# A nanobody against a barstar domain protein

An arginine on a beta strand, flanked by hydrophobic side chains and acidic residues, marks this site on a barstar (barnase inhibitor) domain-containing protein from Micromonosporaceae. The binder is a 124-residue nanobody. All structures and binding effects here are computed, not measured.

Target: MNDWWGSTDGLTVCSHSALVQVGMVLPVQGRMVVARLDGARMPDDSHVFYEFADALLVPRYFGWNWDALSDCLRDLNWLPAEQYLVVVENAARLLSDNLADRHTLFRMLDRAVRHWASSLGKKPVAFKVLLVCDDDQASPLRQEIANSIGPQAR

Starting nanobody: QVQLVESGGGLVQAGGSLRLSCAASRYVSRNYVMAWFRRAPGKEREFVAAIWWSLGMTYYADSVKGRFTISRDHAKNTVSLQMNSLRPEDTAVYYCAILKGRLWRFEEEYFDYWGQGTRVTVSA

Modelled complex:
């Protein structure tokens, strides 16, 4: 069983047939939140805002835009936990109507993962994103995400 | 209503093994988590292990990691807990539970359906 939970930061892509039992390190007596999302239900930005807000029980003050979503993913104080996992099934279907928005979402999710990993949030919290897709989509999706996040420091 | 029936409990010597099974009374076609909890004498019920039915992802409490294995059987609509290297502190009533919905938390108050429990006694 692969222990990807303890690996480096970033978005994890896993295909259906290559999907193996993902090893996760649960804190002793700790709290874990898992939010399920379906990329097929998020063809555009409005659906992304709705699906994330619904799945994460985002409070009514949610602003329904990218900045608001980014702030929510970096906050999560209404769902206190030591570990957060966002699972997006059919991830190759995300934002099929607008590729620029699709790449915005990937960058936003990557920033959220890195935000929590930096320990700047005061207490240790793990925040991970798992993107699930069909076998033939996994390598192209990994490439696309890497291109979207931009250059890393050399 | 969904009924959960545990089986496989019993008396075993320390270092031994047992396999628990949990069967649902009817097929639950929605995505869900099946989990095992346990209650030792005089203690609160605590999380042991969980499996995400559709994806097969698993979670374990630190106290059982490496010794216990949770698995699922789609055809029989059952979940099993293989318990190896048993210790006296594993003595408890073991409960099967189901959590439905798209937001999952692993505290007992968030689980929707519960079995009656099966007793496991590990003697020194």
């Amino acid at each position: 069983m692969n222990d990807w939970w303890g690996s480096t930061d970033g978005l994890t892509v896993c295909s259906h047939s290559a999907l193996v039992q993902v090893g996760m390190v649960l804190p002793v007596q700790g709290r874990m939140v898992v939010a399920r999302l379906d990329g097929a239900r998020m063809p555009d930005d409005s659906h992304v805002f709705y699906e994330f807000a619904d799945a994460l029980l985002v409070p009514r003050y949610f602003g329904w835009n990218w900045d608001a979503l980014s702030d929510c993913l970096r906050d999560l104080n209404w769902l206190p936990a030591e570990q957060y996992l966002v699972v997006v099934e059919n991830a190759a279907r995300l934002l099929s109507d607008n590729l620029a928005d699709r790449h915005t979402l990937f960058r936003m999710l990557d920033r959220a993962v890195r935000h929590w990993a930096s320990s700047l949030g005061k207490k240790p919290v793990a925040f991970k994103v798992l993107l699930v897709c069909d076998d033939d989509q996994a390598s192209p999706l990994r490439q696309e995400i890497a291109n979207s996040i931009g250059p890393q420091a050399r | 209503q969904v009924q959960l029936v545990e089986s496989g409990g019993g008396l075993v010597q320390a270092g031994g093994s047992l396999r628990l099974s949990c069967a649902a009374s009817r097929y639950v076609s929605r995505n869900y988590v099946m989990a095992w909890f346990r209650r030792a004498p005089g203690k609160e019920r605590e999380f042991v292990a969980a499996i995400w039915w559709s994806l097969g992802m698993t979670y374990y409490a630190d106290s059982v990691k490496g010794r216990f294995t949770i698995s699922r059987d789609h055809a029989k609509n059952t979940v099993s807990l293989q318990m190896n290297s048993l210790r006296p502190e594993d003595t408890a009533v073991y409960y099967c539970a189901i959590l439905k919905g798209r937001l999952w938390r692993f505290e007992e108050e968030y689980f929707d359906y519960w079995g009656q429990g099966t007793r496991v006694t590990v003697s020194a």

Numbering runs sequentially along each chain, without an antibody scheme. That arginine is the target's R36, and the binder's loops CDR1, CDR2 and CDR3 all reach it. Each step applies swaps to the current lead, the best design so far.

1. In the binder's CDR1, R30, Y32 and V33 make no steady target contact. Would R30S, Y32D and V33L hurt how this binder sticks to the target? No, they are predicted to help greatly, and this variant becomes the current lead. S30 only grazes target R36, and D32 and L33 have no steady contact, but binder N31 gains a hydrogen bond to R36. The swaps may settle the loop or make its charge better suited to the arginine.

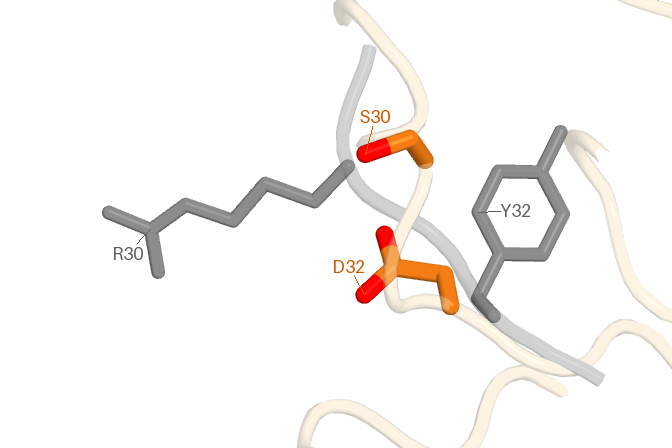
Swaps R30S and Y32D, with old side chains gray and new ones orange; target residues, blue in close-ups, are too distant to appear here. Throughout, dashed lines are the polar contacts of just the one model drawn; a bond that most other predictions lack is treated as absent in the text.

2. Binder S30 grazes target R36, W52 in CDR2 lies against target R36, V87 and E89, and F106 in CDR3 covers target V28, M32 and V34. What do S30D, W52Y and F106V do to affinity? They lower predicted affinity sharply and are dropped. D30 still grazes R36, Y52 keeps only R36, and V106 merely brushes target L26 and M32. The smaller side chains at 52 and 106 probably leave hydrophobic surface uncovered.

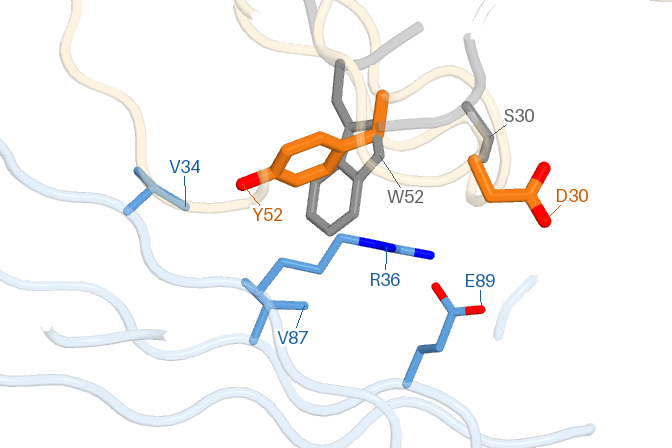
Swaps W52Y and S30D, with target V34, R36, V87 and E89.

3. Binder M57 in CDR2 touches target L19, M24 and L130. In CDR3, L103 nestles among target V33, A35, L57 and L79, while E107 skims target G30 and R31. Is the M57W, L103W, E107I variant a stronger binder than the current lead? No, it is predicted to be far weaker. No reliable bound arrangement emerges, so there are no new contacts to read. Tryptophan may be too bulky for either hydrophobic patch.

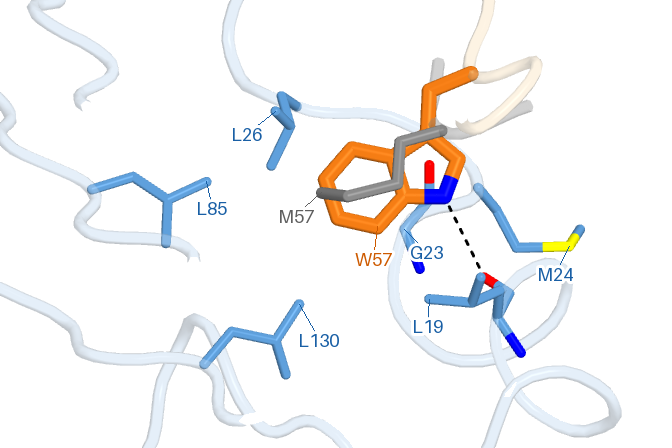
Swap M57W, with target L19, M24, L26, L85 and L130.

4. Binder S30 lightly touches target R36, and binder L33 has no steady partner. Are the reversions S30R and L33V harmful or helpful to the complex? Harmful, by prediction, so the current lead stays. R30 forms salt bridges with target D38 and E89, yet binder M57 loses target L130. The contacts explain little, but the result suggests that S30, L33 or both contribute to the gain in step 1.

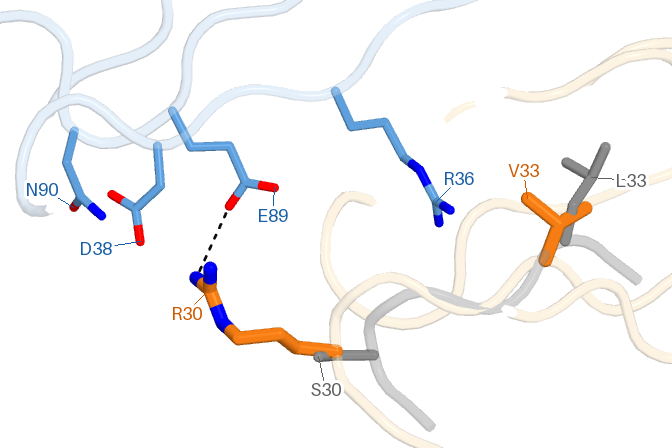
Swaps S30R and L33V, with target R36, D38, E89 and N90.

5. Binder R102 in CDR3 forms salt bridges with target E51 and D54, bonds to the backbone of R36 and rests on A55, close to the target's like-charged R41. Binder F106 covers target V28, M32 and V34, and E107 skims target G30 and R31. Is the R102Y, F106Y, E107R variant predicted to bind more strongly? No, it appears to bind far more weakly and is discarded. It cannot be placed on the target with confidence. Losing the charge that pairs with the target's acids is a plausible cause, though the other swaps may contribute.

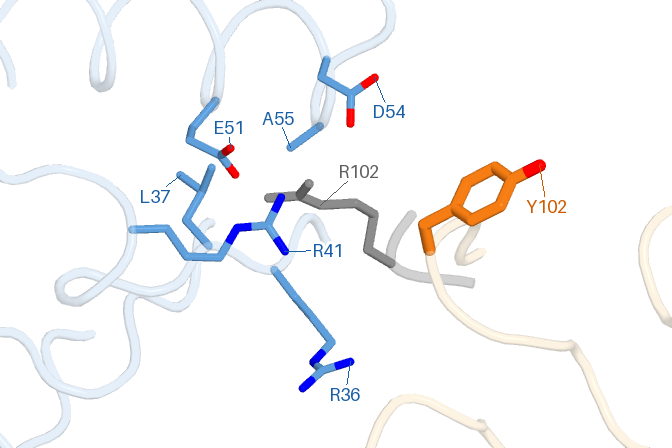
Swap R102Y, laid onto the earlier design's pose, with target R36, R41, E51, D54 and A55.

6. Binder N31 leans on target R36 and hydrogen-bonds to it through backbone and side chain, while M57 touches target L19, M24 and L130. Is binding better after N31S and M57I, or not? Better, the prediction says, and this variant becomes the current lead. S31 keeps only the backbone bond, and the backbone of binder G101 now bonds to R36 too. I57 trades target L130 for L26. Compact, branched isoleucine may fit this patch well, and serine may give R36 room, but their effects are not separated.

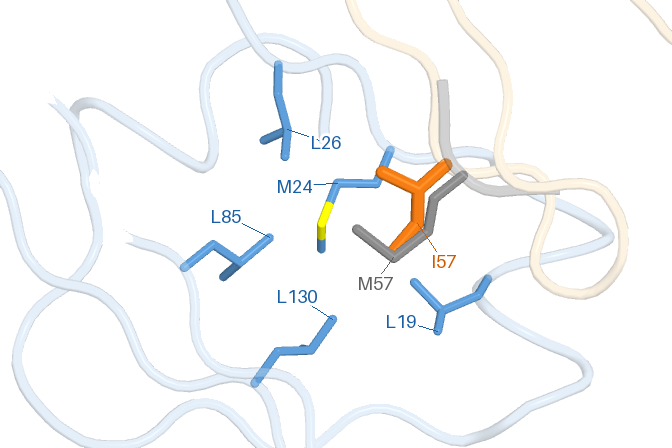
Swap M57I, with target L19, M24, L26, L85 and L130.

7. Binder T58 in CDR2 pairs its backbone with target M24 and L26, and its hydroxyl bonds to the M24 backbone. Binder R105 in CDR3 rests on target V33, while binder L33 has no steady contact. Would L33V, T58L and R105I hurt binding? Yes, they are predicted to hurt badly, and none is kept. L58 retains the pairing and trades the hydroxyl bond for contact with target V25, while I105 still meets target V33. Elsewhere contacts come and go, with binder Y60 losing its backbone bond to target L26. No single cause stands out.

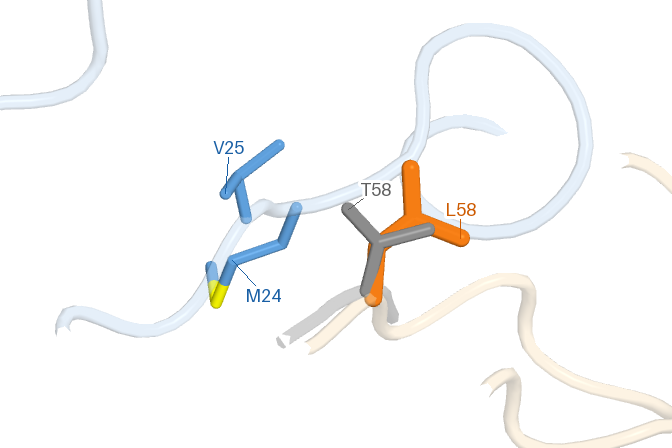
Swap T58L, with target M24 and V25.

8. Binder W52 lies against target R36 and V87, and F106 against target V28, M32 and V34. What do W52E and F106V do to affinity? Computed affinity falls steeply, so the current lead stays. E52 only brushes V34 and forms no salt bridge with R36, while V106 keeps just V28. Binder G101 and R102 also lose hydrogen bonds to R36. An opposite charge near the arginine seems a poor replacement for broad aromatic contact.

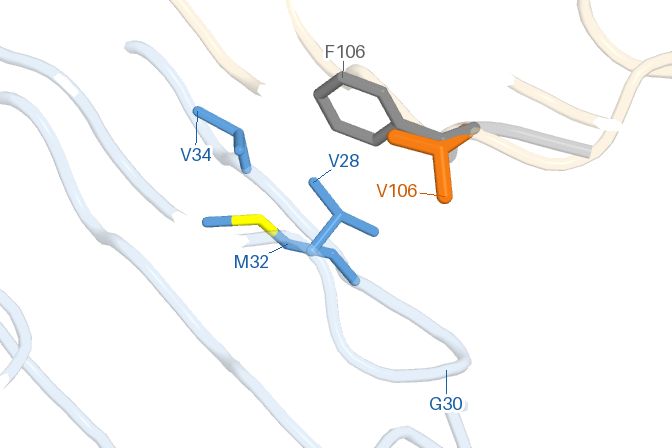
Swap F106V, with target V28, G30, M32 and V34.

9. Binder S31 bonds through its backbone to target R36. In CDR3, W104 pairs with the backbone of target V34 and lies across V34 and R36, while F106 covers target V28, M32 and V34. Is the S31E, W104F, F106V variant a stronger binder than the current lead? No, it is modelled as much weaker. E31 and F104 keep their backbone bonds, but the binder shifts, F104 trades R36 for target L26, and V106 hardly reaches the target. Shrinking both aromatic side chains may loosen the seating of CDR3.

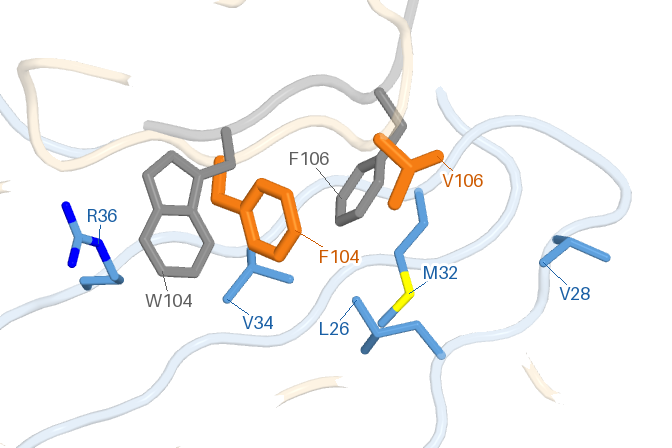
Swaps W104F and F106V, with target L26, V28, M32, V34 and R36.

10. Binder S54 in CDR2 grazes target V20, T58 pairs with target M24 and L26, and W104 spans target V34 and R36. Are S54K, T58L and W104Y harmful or helpful? Neither: the predicted effect is roughly neutral, and they are not carried forward. K54 gains a salt bridge with target E89, L58 keeps the backbone pairing, and Y104 preserves the tryptophan's contacts. Tyrosine seems an adequate substitute and the T58 hydroxyl dispensable, although gains and losses could be cancelling.

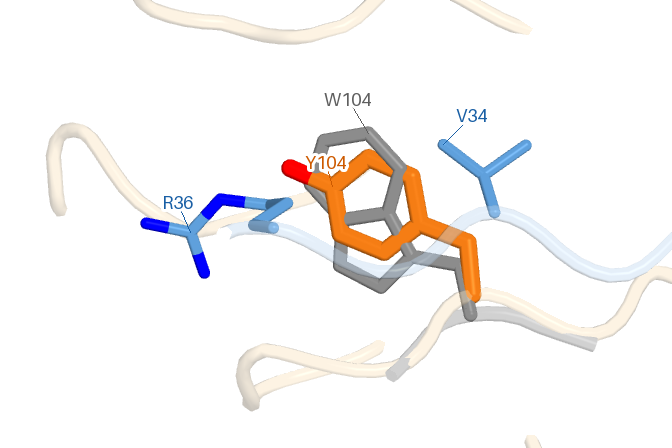
Swap W104Y, with target V34 and R36.

11. Binder R102 bridges target E51 and D54, L103 sits among target A35, L57 and L79, and W104 spans target V34 and R36. Is the R102E, L103G, W104M variant predicted to bind more strongly? No, it appears far weaker and is set aside. No dependable complex emerges. Glutamate would probably be repelled by the target's acids, while glycine and methionine remove much of the loop's hydrophobic bulk.

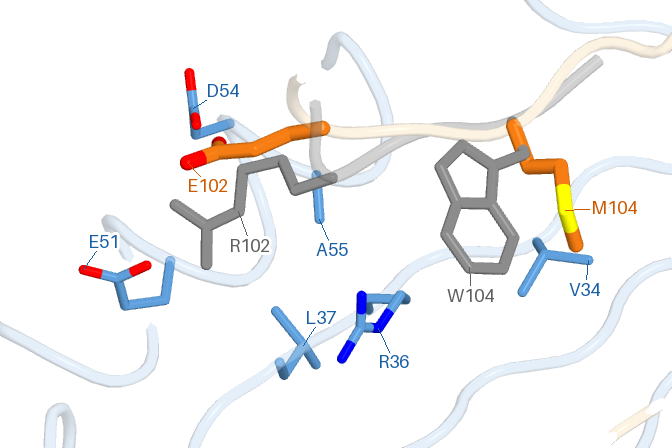
Swaps R102E and W104M, with target V34, R36, E51, D54 and A55.

12. Binder T58 pairs with target M24 and L26, R102 engages target R36, E51, D54 and A55, and L103 meets target A35, L57 and L79. Is binding better after T58V, R102W and L103I, or not? It is expected to be much worse, and the current lead stands. V58 and W102 keep their backbone pairing, but the salt bridges vanish, and I103 trades target A35 for V33. Lost charge pairing and an altered fit at 103 could both matter.

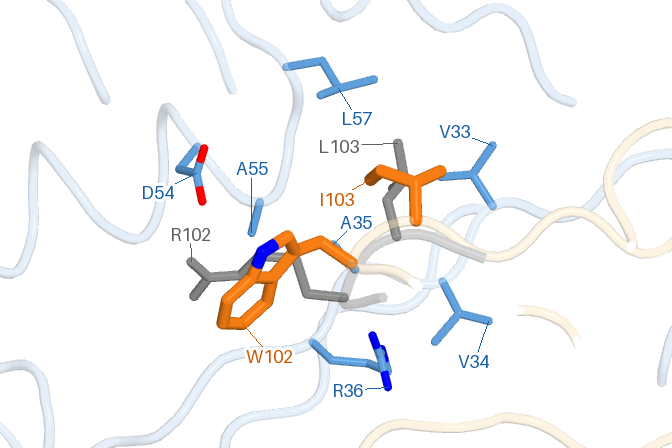
Swaps R102W and L103I, with target V33, A35, R36, D54, A55 and L57.

13. Binder L103 touches target A35, L57 and L79, and E107 skims target G30 and R31. Would L103I and E107P hurt binding? Yes, a large loss is predicted, so both are dropped. I103 again trades target A35 for V33, P107 makes no steady contact, and binder Y60 loses its backbone bonds to target L26 and V28. Isoleucine's branching may fit poorly, or proline may constrain the loop and tilt the binder.

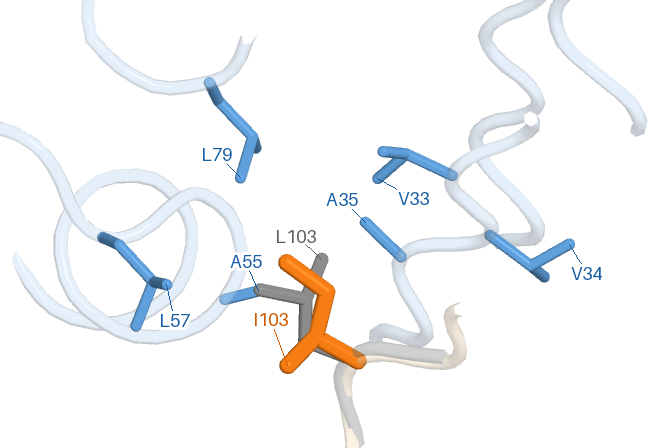
Swap L103I, with target V33, A35, L57 and L79.

14. Binder W104 lies across target V34 and R36, and R105 rests on target V33. What do W104H and R105I do to affinity? They lower it in the prediction and are not kept. I105 still touches V33, but H104 retains only its backbone bond to V34, and binder F106 loses target V28. New bonds from binder E107 and Y110 to target R31 apparently fail to compensate. Histidine is probably too small and polar to cover this surface.

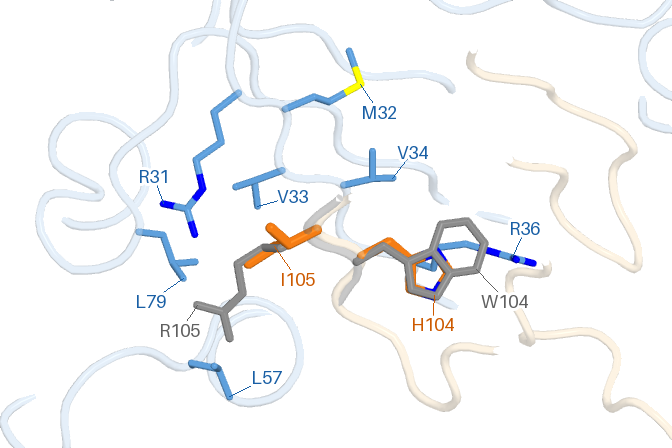
Swaps W104H and R105I, with target R31, M32, V33, V34 and R36.

15. Binder S31 bonds to target R36, and I57 fits against target L19, M24 and L26. Is the S31Y, I57W variant a stronger binder than the current lead? No, it is computed to be far weaker. Y31 adds contact with R36, and W57 reaches target L130 instead of L26. However, binder T58 loses hydrogen bonds to target M24 and L26, and framework residue F47 leaves target V28. The bulky tryptophan may pry the paired backbones apart.

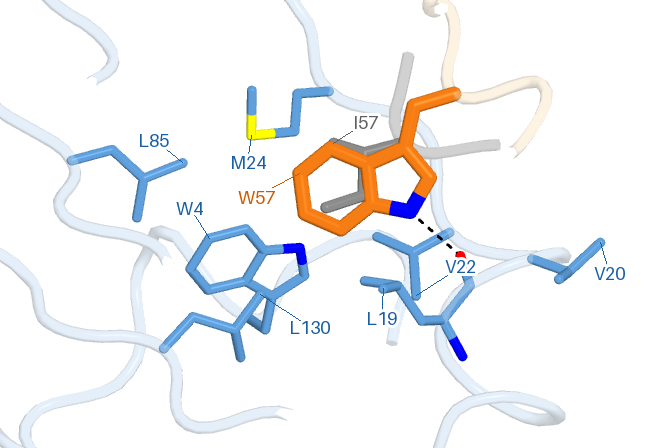
Swap I57W, with target L19, V20, M24, L85 and L130.

The best design is the one from step 6, carrying R30S, N31S, Y32D, V33L and M57I. It is predicted to bind far better than the start, with a confidently modelled interface.

Final nanobody: QVQLVESGGGLVQAGGSLRLSCAASRYVSSSDLMAWFRRAPGKEREFVAAIWWSLGITYYADSVKGRFTISRDHAKNTVSLQMNSLRPEDTAVYYCAILKGRLWRFEEEYFDYWGQGTRVTVSA

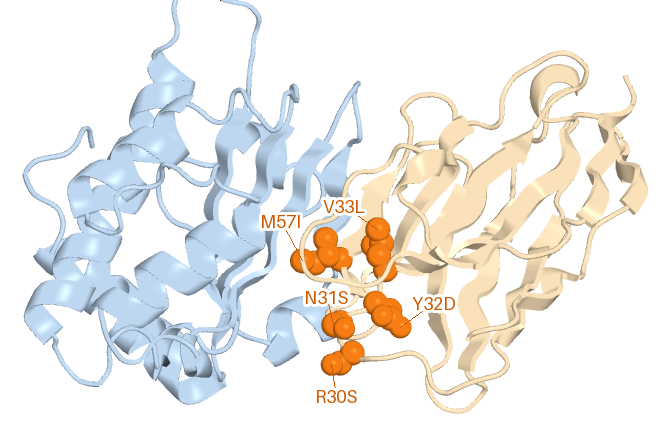
The whole final complex, target pale blue and binder pale orange, with side chains that differ from the start as orange spheres.

The predictions favor a binder that pairs its backbone with the target's: binder 58 and 60 with target M24, L26 and V28, and binder 102 and 104 with target R36 and V34. In CDR3 they favor arginine at 102 for target E51 and D54, leucine at 103 for target A35, L57 and L79, tryptophan or perhaps tyrosine at 104, and phenylalanine at 106. In CDR2 they favor tryptophan at 52 against target R36 and V87, and a medium-sized hydrophobic residue such as isoleucine at 57. In CDR1, the preferred combination is small serines at 30 and 31 with D32 and L33.

They disfavor removing the binder's positive charge at 102, shrinking its aromatics at 52 and 106, replacing its leucine at 103, or putting tryptophan at 57. Added salt bridges alone do not ensure a predicted gain. Because every step combines swaps, each preference at a single position remains an inference.